Side-chain edits in a minibinder against a PTS EIIA type-4 domain-containing protein

The target was a PTS EIIA type-4 domain-containing protein, with the sequence MNFILAGHGNIAIEMKKSIEMIAGEYTNLHAITFQLGEGIETLKDKYLKIISQSTEQPFIIITDIFSGSPYNAAAMLAMQNGNIEVISGLSLPLCLALLHIDYSSINLEETFEQLNDMKADFIKSFSQLSKNIAKHEEF

The starting minibinder had the sequence QKEHLYRSAKLMIQILADQMEGDEEEKENFTERGESFLKNLKENPELTEDEAMKQFDDFYEDWEEYMKKQRAKKRQQ

Predicted starting complex, target first:
Amino acid sequence: MNFILAGHGNIAIEMKKSIEMIAGEYTNLHAITFQLGEGIETLKDKYLKIISQSTEQPFIIITDIFSGSPYNAAAMLAMQNGNIEVISGLSLPLCLALLHIDYSSINLEETFEQLNDMKADFIKSFSQLSKNIAKHEEF
Amino acid sequence: QKEHLYRSAKLMIQILADQMEGDEEEKENFTERGESFLKNLKENPELTEDEAMKQFDDFYEDWEEYMKKQRAKKRQQ
């Protein structure tokens, strides 16, 4: 399984560095930039440059914002290629979770389902957790 | 093949339309154009996937130009 991180500015480059600080280097983890003045075609070209270097392995593209240009460019490539999956919400927890899935036992379409139980752990609100404690305890 | 492209294109049209908040007439026009594209994709056996993607790329460029104009208007307000 190959991964491409993408997002506005340098967020994907810095995310890759942070992942490798925590979990070591990955030869199958790539990152692209999206700079001012770049458009959808530049993003597609950046994705395709990486994808063309891998002969038969599927790709998961992880983007920052749902329906942002990095997401839309990736989604348009996925429209033509069933070996491309696109997931928005670029974060360290999401990336680490995706890197640790055993892809030998699932197909590409099952990737998001593997996250179902873990997604609740990616974003936690202190105030909401406090309300849940009050609900289960009498005052 | 075309089934995957059809479902993927239908999803993309919905995603793009949802970004067009505050202009219901233009959102409706965009959705109708998207439905015409989907109908042609499903019903025209001579339309290849490559030709369909070229048409979708043009459709996306029109949407992107619209969104750029809308963002520019918001900055002036």

All structures and binding outcomes described here were predicted by computation, and none was measured in an assay.

The first round applied M53I/Y60G to the binder's third helix. Met53 lay against target Met79 and Gln80, while Tyr60 contacted target Ile40, Asn72 and Met76 and hydrogen-bonded to Asn72. The variant was predicted to bind far less tightly than the starting design. It could not be placed confidently on the target, possibly because glycine both removed the aromatic ring and destabilized the helix, although M53I may have contributed.

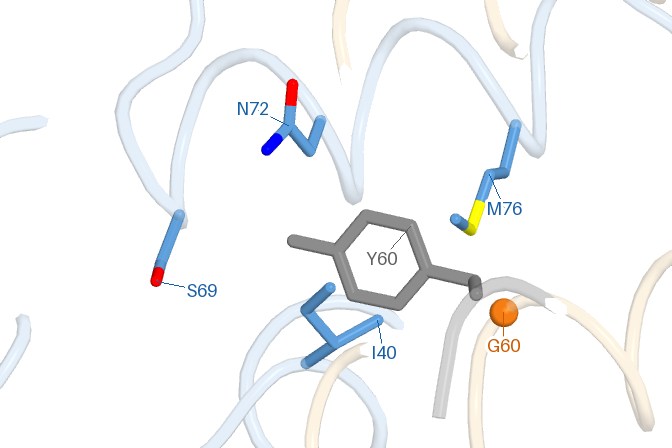
Y60G is shown with the old side chain in gray, the new residue in orange, and target Ile40, Ser69, Asn72 and Met76 in blue. The close-ups each come from a single predicted structure, whose polar contacts are dashed; some don't hold up in repeat predictions, and the text doesn't count them.

The second round tried L5W/M12L in the first helix, where Leu5 touched target Met79 and Met12 touched target Asn72, Ala75 and Met79. The pair was computed to be roughly binding-neutral and was not kept. Trp5 additionally reached target Gln80, whereas Leu12 retained only Ala75, so a gain and a loss may have cancelled.

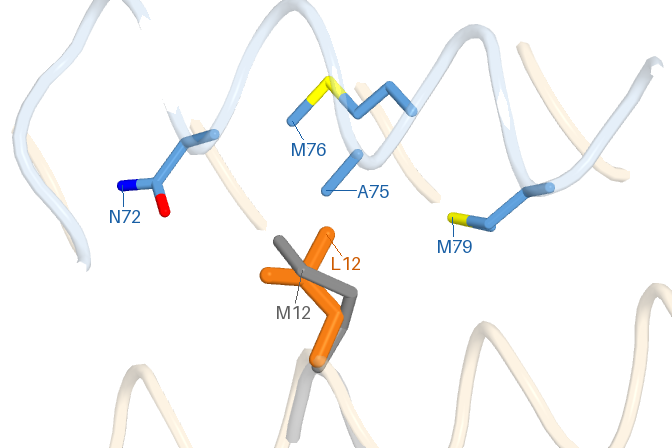
M12L is shown beside target Asn72, Ala75, Met76 and Met79.

The third round introduced A17I/D57E. Binder Ala17 had no persistent target contact, and Asp57 formed a salt bridge with target Lys44 while lying near the like-charged Glu41. Predicted binding improved, and the variant became the current lead. Glu57 kept the salt bridge without the close approach to Glu41, and binder Gln19 now hydrogen-bonded to target Ser67 instead of resting against it. The longer acid plausibly eased repulsion, though an indirect effect of Ile17, still outside the interface, could not be excluded.

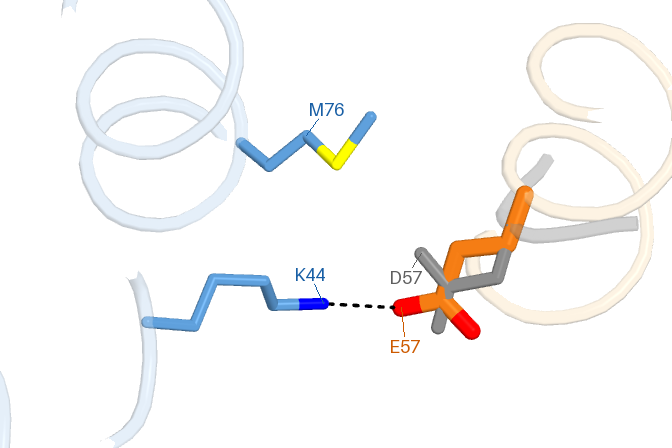
D57E is shown with target Lys44 and Met76.

The fourth round made S8W/L16N in the binder. Ser8 sat against target Met79, and Leu16 only grazed target Ser67 and Asn72. By the model's reckoning, the variant was a much weaker binder than the current lead. No reliable complex emerged. Tryptophan may have crowded Met79, or asparagine may have removed hydrophobic support from the first helix.

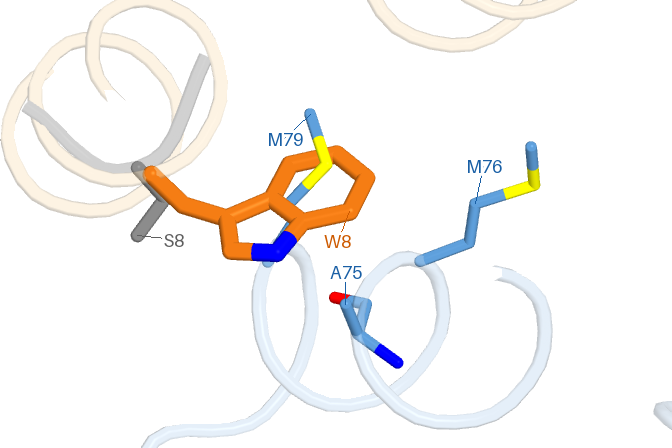
S8W is overlaid on the earlier design's pose, near target Ala75, Met76 and Met79.

In the fifth round, Q19L/Y60F replaced the binder's hydrogen-bonding partners for target Ser67 and Asn72, respectively. Against the target, the variant was predicted to perform far worse than the current lead. Its placement was uncertain. Neither new side chain could form a hydrogen bond, which suggested that one or both of these polar links helped position the binder.

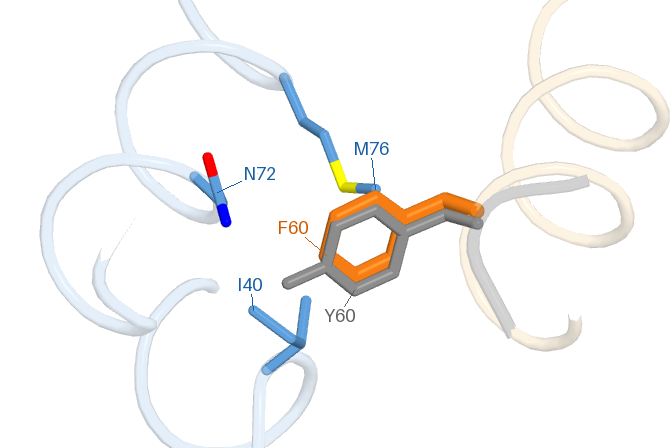
Y60F is shown with target Ile40, Asn72 and Met76.

The sixth round tested M12L/D50E. Binder Met12 still touched target Asn72, Ala75 and Met79, and Asp50 brushed target Gln80. In simulations of the complex, the variant was predicted to bind about as favorably as the current lead, which was retained. Leu12 contacted Ala75 and Met79, Glu50 made no lasting contact, and binder Gln19 traded its hydrogen bond to target Ser67 for simple packing. Leucine again seemed tolerated at position 12 without offering an advantage.

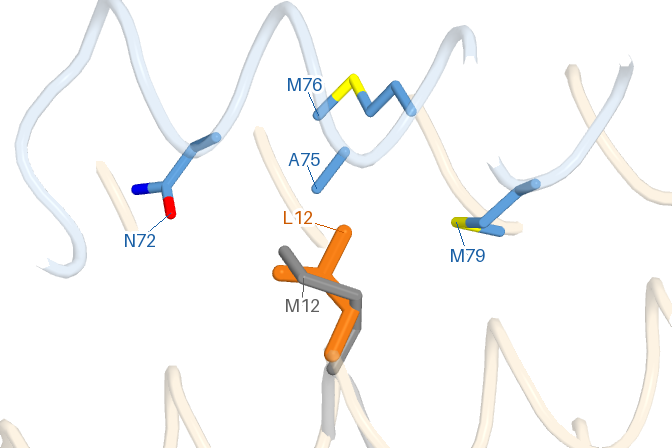
M12L is drawn among target Asn72, Ala75, Met76 and Met79.

The seventh round brought S8L/F56I. Binder Ser8 and Phe56 both contacted target Met79, and Phe56 also covered Met76. The variant was expected to bind much less tightly than the current lead. Both new residues touched Met79, but Ile56 did not reach Met76. Binder Met12 exchanged target Ala75 for Met76, and binder His4 lost its hydrogen bond to the backbone of target Ala78. Added bulk at position 8, the missing ring at 56, or both had probably disturbed the fit around the target's methionines.

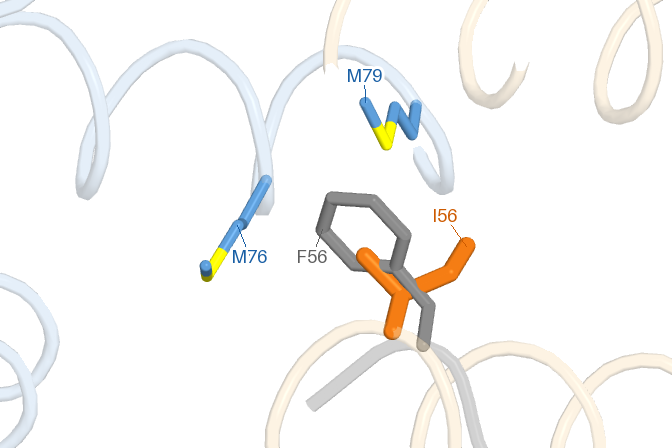
F56I is shown against target Met76 and Met79.

The eighth round examined M12F/E61D. Binder Met12 lay on target Asn72, Ala75 and Met79, while Glu61 had no stable contact in the current lead. The pair was a predicted gain for binding and was carried forward. Phe12 kept the methionine's partners and added target Met76, whereas Asp61 stayed out of contact. The broad ring probably covered this largely nonpolar patch better than methionine or leucine, although the edits were not tested separately.

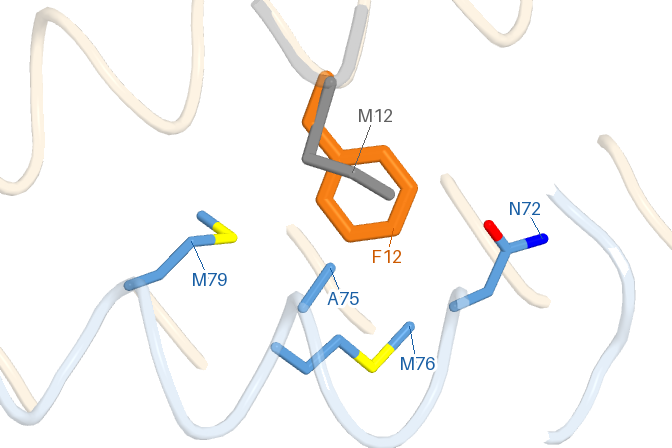
M12F is shown with target Asn72, Ala75, Met76 and Met79.

The ninth round placed A9S/L16P in the first helix, where Ala9 lightly touched target Met79 and Leu16 skirted target Ser67 and Asn72. The computed verdict was that binding worsened greatly. No bound arrangement could be trusted. Proline lacks the backbone hydrogen needed for helical bonding, making a distorted helix a likely cause, with the serine's share unknown.

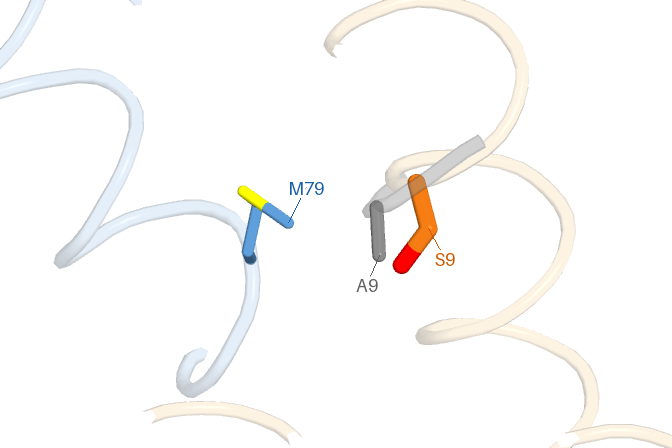
A9S is shown next to target Met79.

The tenth round tried L16E/Y60H. Binder Leu16 was marginal to the interface, whereas Tyr60 engaged target Ile40, Asn72 and Met76. The model rated the variant a far weaker binder than the current lead and found no convincing position for it. The smaller, more polar histidine may have covered Ile40 and Met76 poorly, and a charge at position 16 may have been unfavorable too.

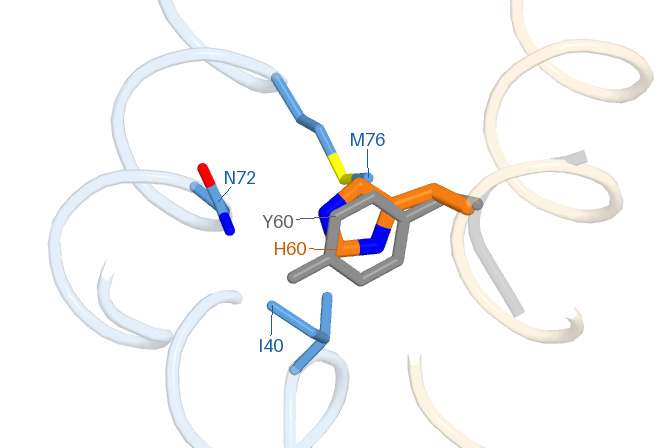
Y60H is shown beside target Ile40, Asn72 and Met76.

In the eleventh round, D50N/Y60F altered binder Asp50, at the fringe of target Gln80, and Tyr60, hydrogen-bonded to target Asn72. The variant's modelled performance was worse than that of the current lead. Asn50 remained peripheral, and Phe60 preserved the packing against target Ile40, Asn72 and Met76 but lost the hydrogen bond. This was the clearest suggestion that the tyrosine hydroxyl itself mattered.

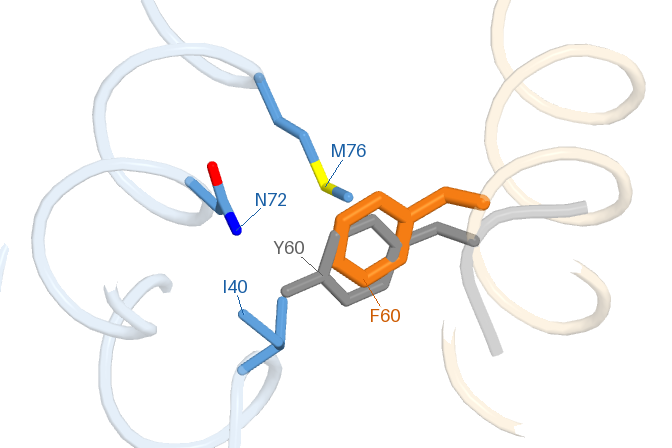
Y60F is drawn against target Ile40, Asn72 and Met76.

The twelfth round introduced K2R/L5F. Binder Lys2 had no regular partner on the target, and Leu5 touched target Met79. In simulations, the variant was predicted to bind more favorably than the current lead, which it replaced. Arg2 stayed clear of the interface, while Phe5 spanned target Met79 and Gln80. Binder His4 gained contact with target Gly82, and binder Met53 gave up Met79. The ring may have seated this end of the helix better, but Trp5 had also reached Gln80 without net benefit, so that contact alone did not explain the result.

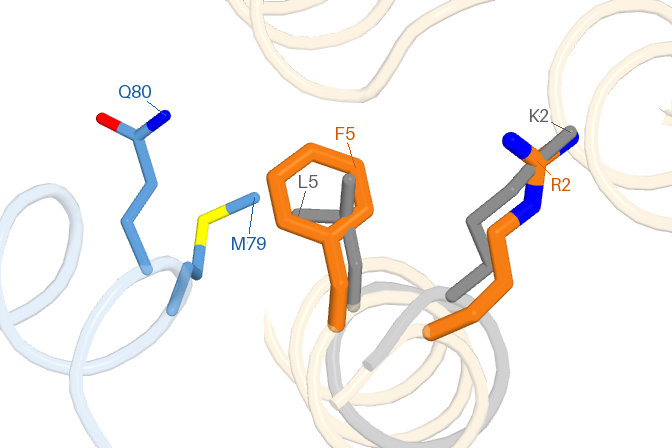
L5F and K2R are shown with target Met79 and Gln80.

The thirteenth round tested Q19R/E49D. Binder Gln19 hydrogen-bonded to target Ser67, and Glu49 just reached target Gln80. The variant was predicted to bind less tightly than the current lead. Arg19 nevertheless lay against Ser67 and hydrogen-bonded to both its side chain and backbone, while Asp49 made no sustained contact. The contacts did not readily account for the decline.

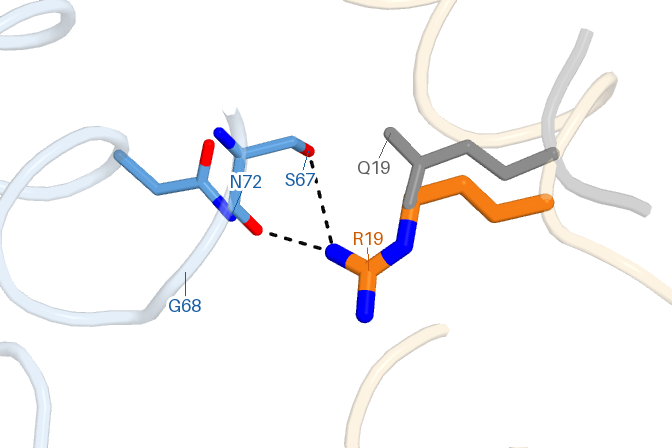
Q19R is shown near target Ser67, Gly68 and Asn72.

The fourteenth round made H4V/S8M. Binder His4 hydrogen-bonded to the backbone of target Ala78 and touched Gly82, and binder Ser8 abutted target Met79. The pair was a computed loss for binding. Met8 still touched Met79, but Val4 had no consistent contact, so losing the histidine's anchorage was a plausible cause, perhaps compounded by bulk at position 8.

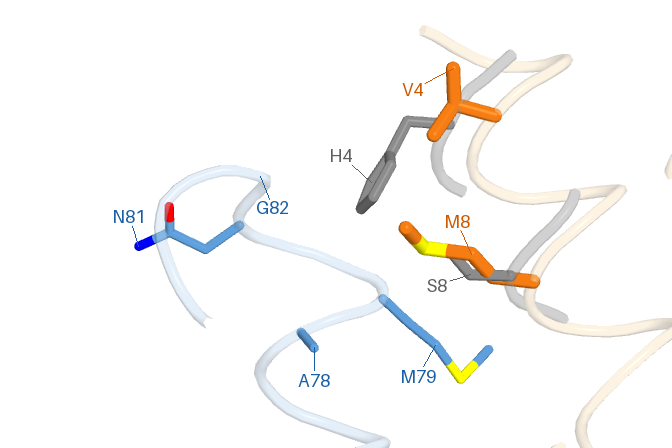
H4V and S8M are shown with target Ala78, Met79, Asn81 and Gly82.

The fifteenth round applied S8A/L16Q to binder Ser8, beside target Met79, and Leu16, loosely adjoining target Ser67 and Asn72. Predicted binding worsened sharply. Ala8 kept the Met79 contact and Gln16 gained a hydrogen bond to Ser67, while binder His4 lost target Gly82. Crowding was unlikely with alanine. Since every variant lacking Leu16 had fared badly, that leucine may have supported the binder's own fold, although a role for the Ser8 hydroxyl remained possible.

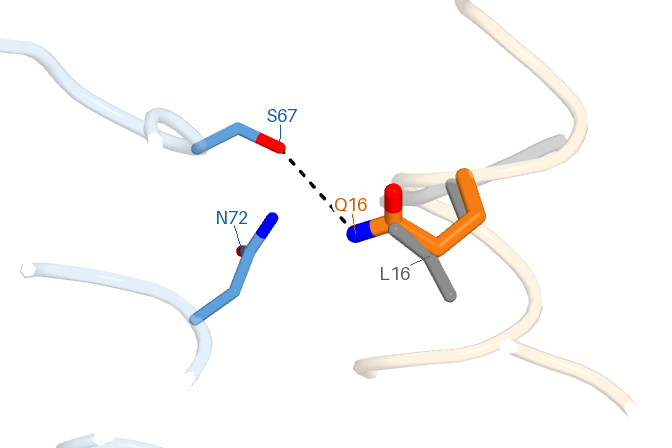
L16Q is shown beside target Ser67 and Asn72.

The sixteenth round examined M53I/Y60W. Binder Met53 now contacted target Met76 and Gln80, and Tyr60 still engaged target Ile40, Asn72 and Met76. By the model's estimate, the variant was a much weaker binder than the current lead. It yielded no dependable complex. Tryptophan may have been unable to reproduce tyrosine's fit and hydrogen bond, but the effect of M53I was again unresolved.

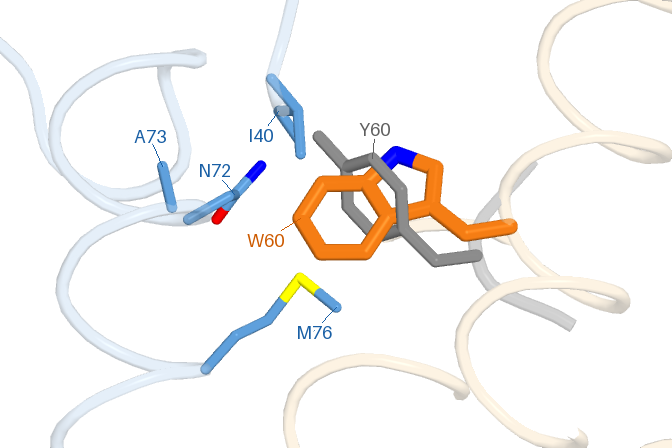
Y60W is shown among target Ile40, Asn72, Ala73 and Met76.

The best design overall was that of the twelfth round, carrying K2R/L5F/M12F/A17I/D57E/E61D. It was predicted to bind far better than the starting design, with a confidently modelled interface, and its sequence was QREHFYRSAKLFIQILIDQMEGDEEEKENFTERGESFLKNLKENPELTEDEAMKQFEDFYDDWEEYMKKQRAKKRQQ

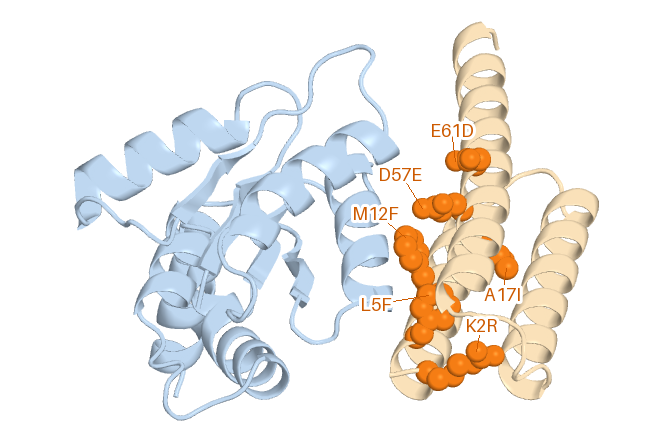
The final complex is shown with the target in pale blue, the binder in pale orange, and side chains that differ from the start as orange spheres.

Taken together, the predictions favored a binder whose first and third helices surrounded target Met76 and Met79 with large nonpolar side chains: Phe5, Phe12, Met53 and Phe56, with the small Ser8 among them and Ile15 resting on target Phe66. They also favored polar links from binder His4 to the target's Ala78 backbone, Gln19 to Ser67, and Glu57 to Lys44, clear of target Glu41. At binder position 60 they preferred tyrosine, which supplied both a ring for target Ile40 and Met76 and a hydroxyl for Asn72. They disfavored every variant that replaced binder Ser8, Leu16 or Tyr60 and, on thinner evidence, His4, Gln19, Met53 or Phe56. Because the edits always came in pairs, these preferences for individual positions remained inferences.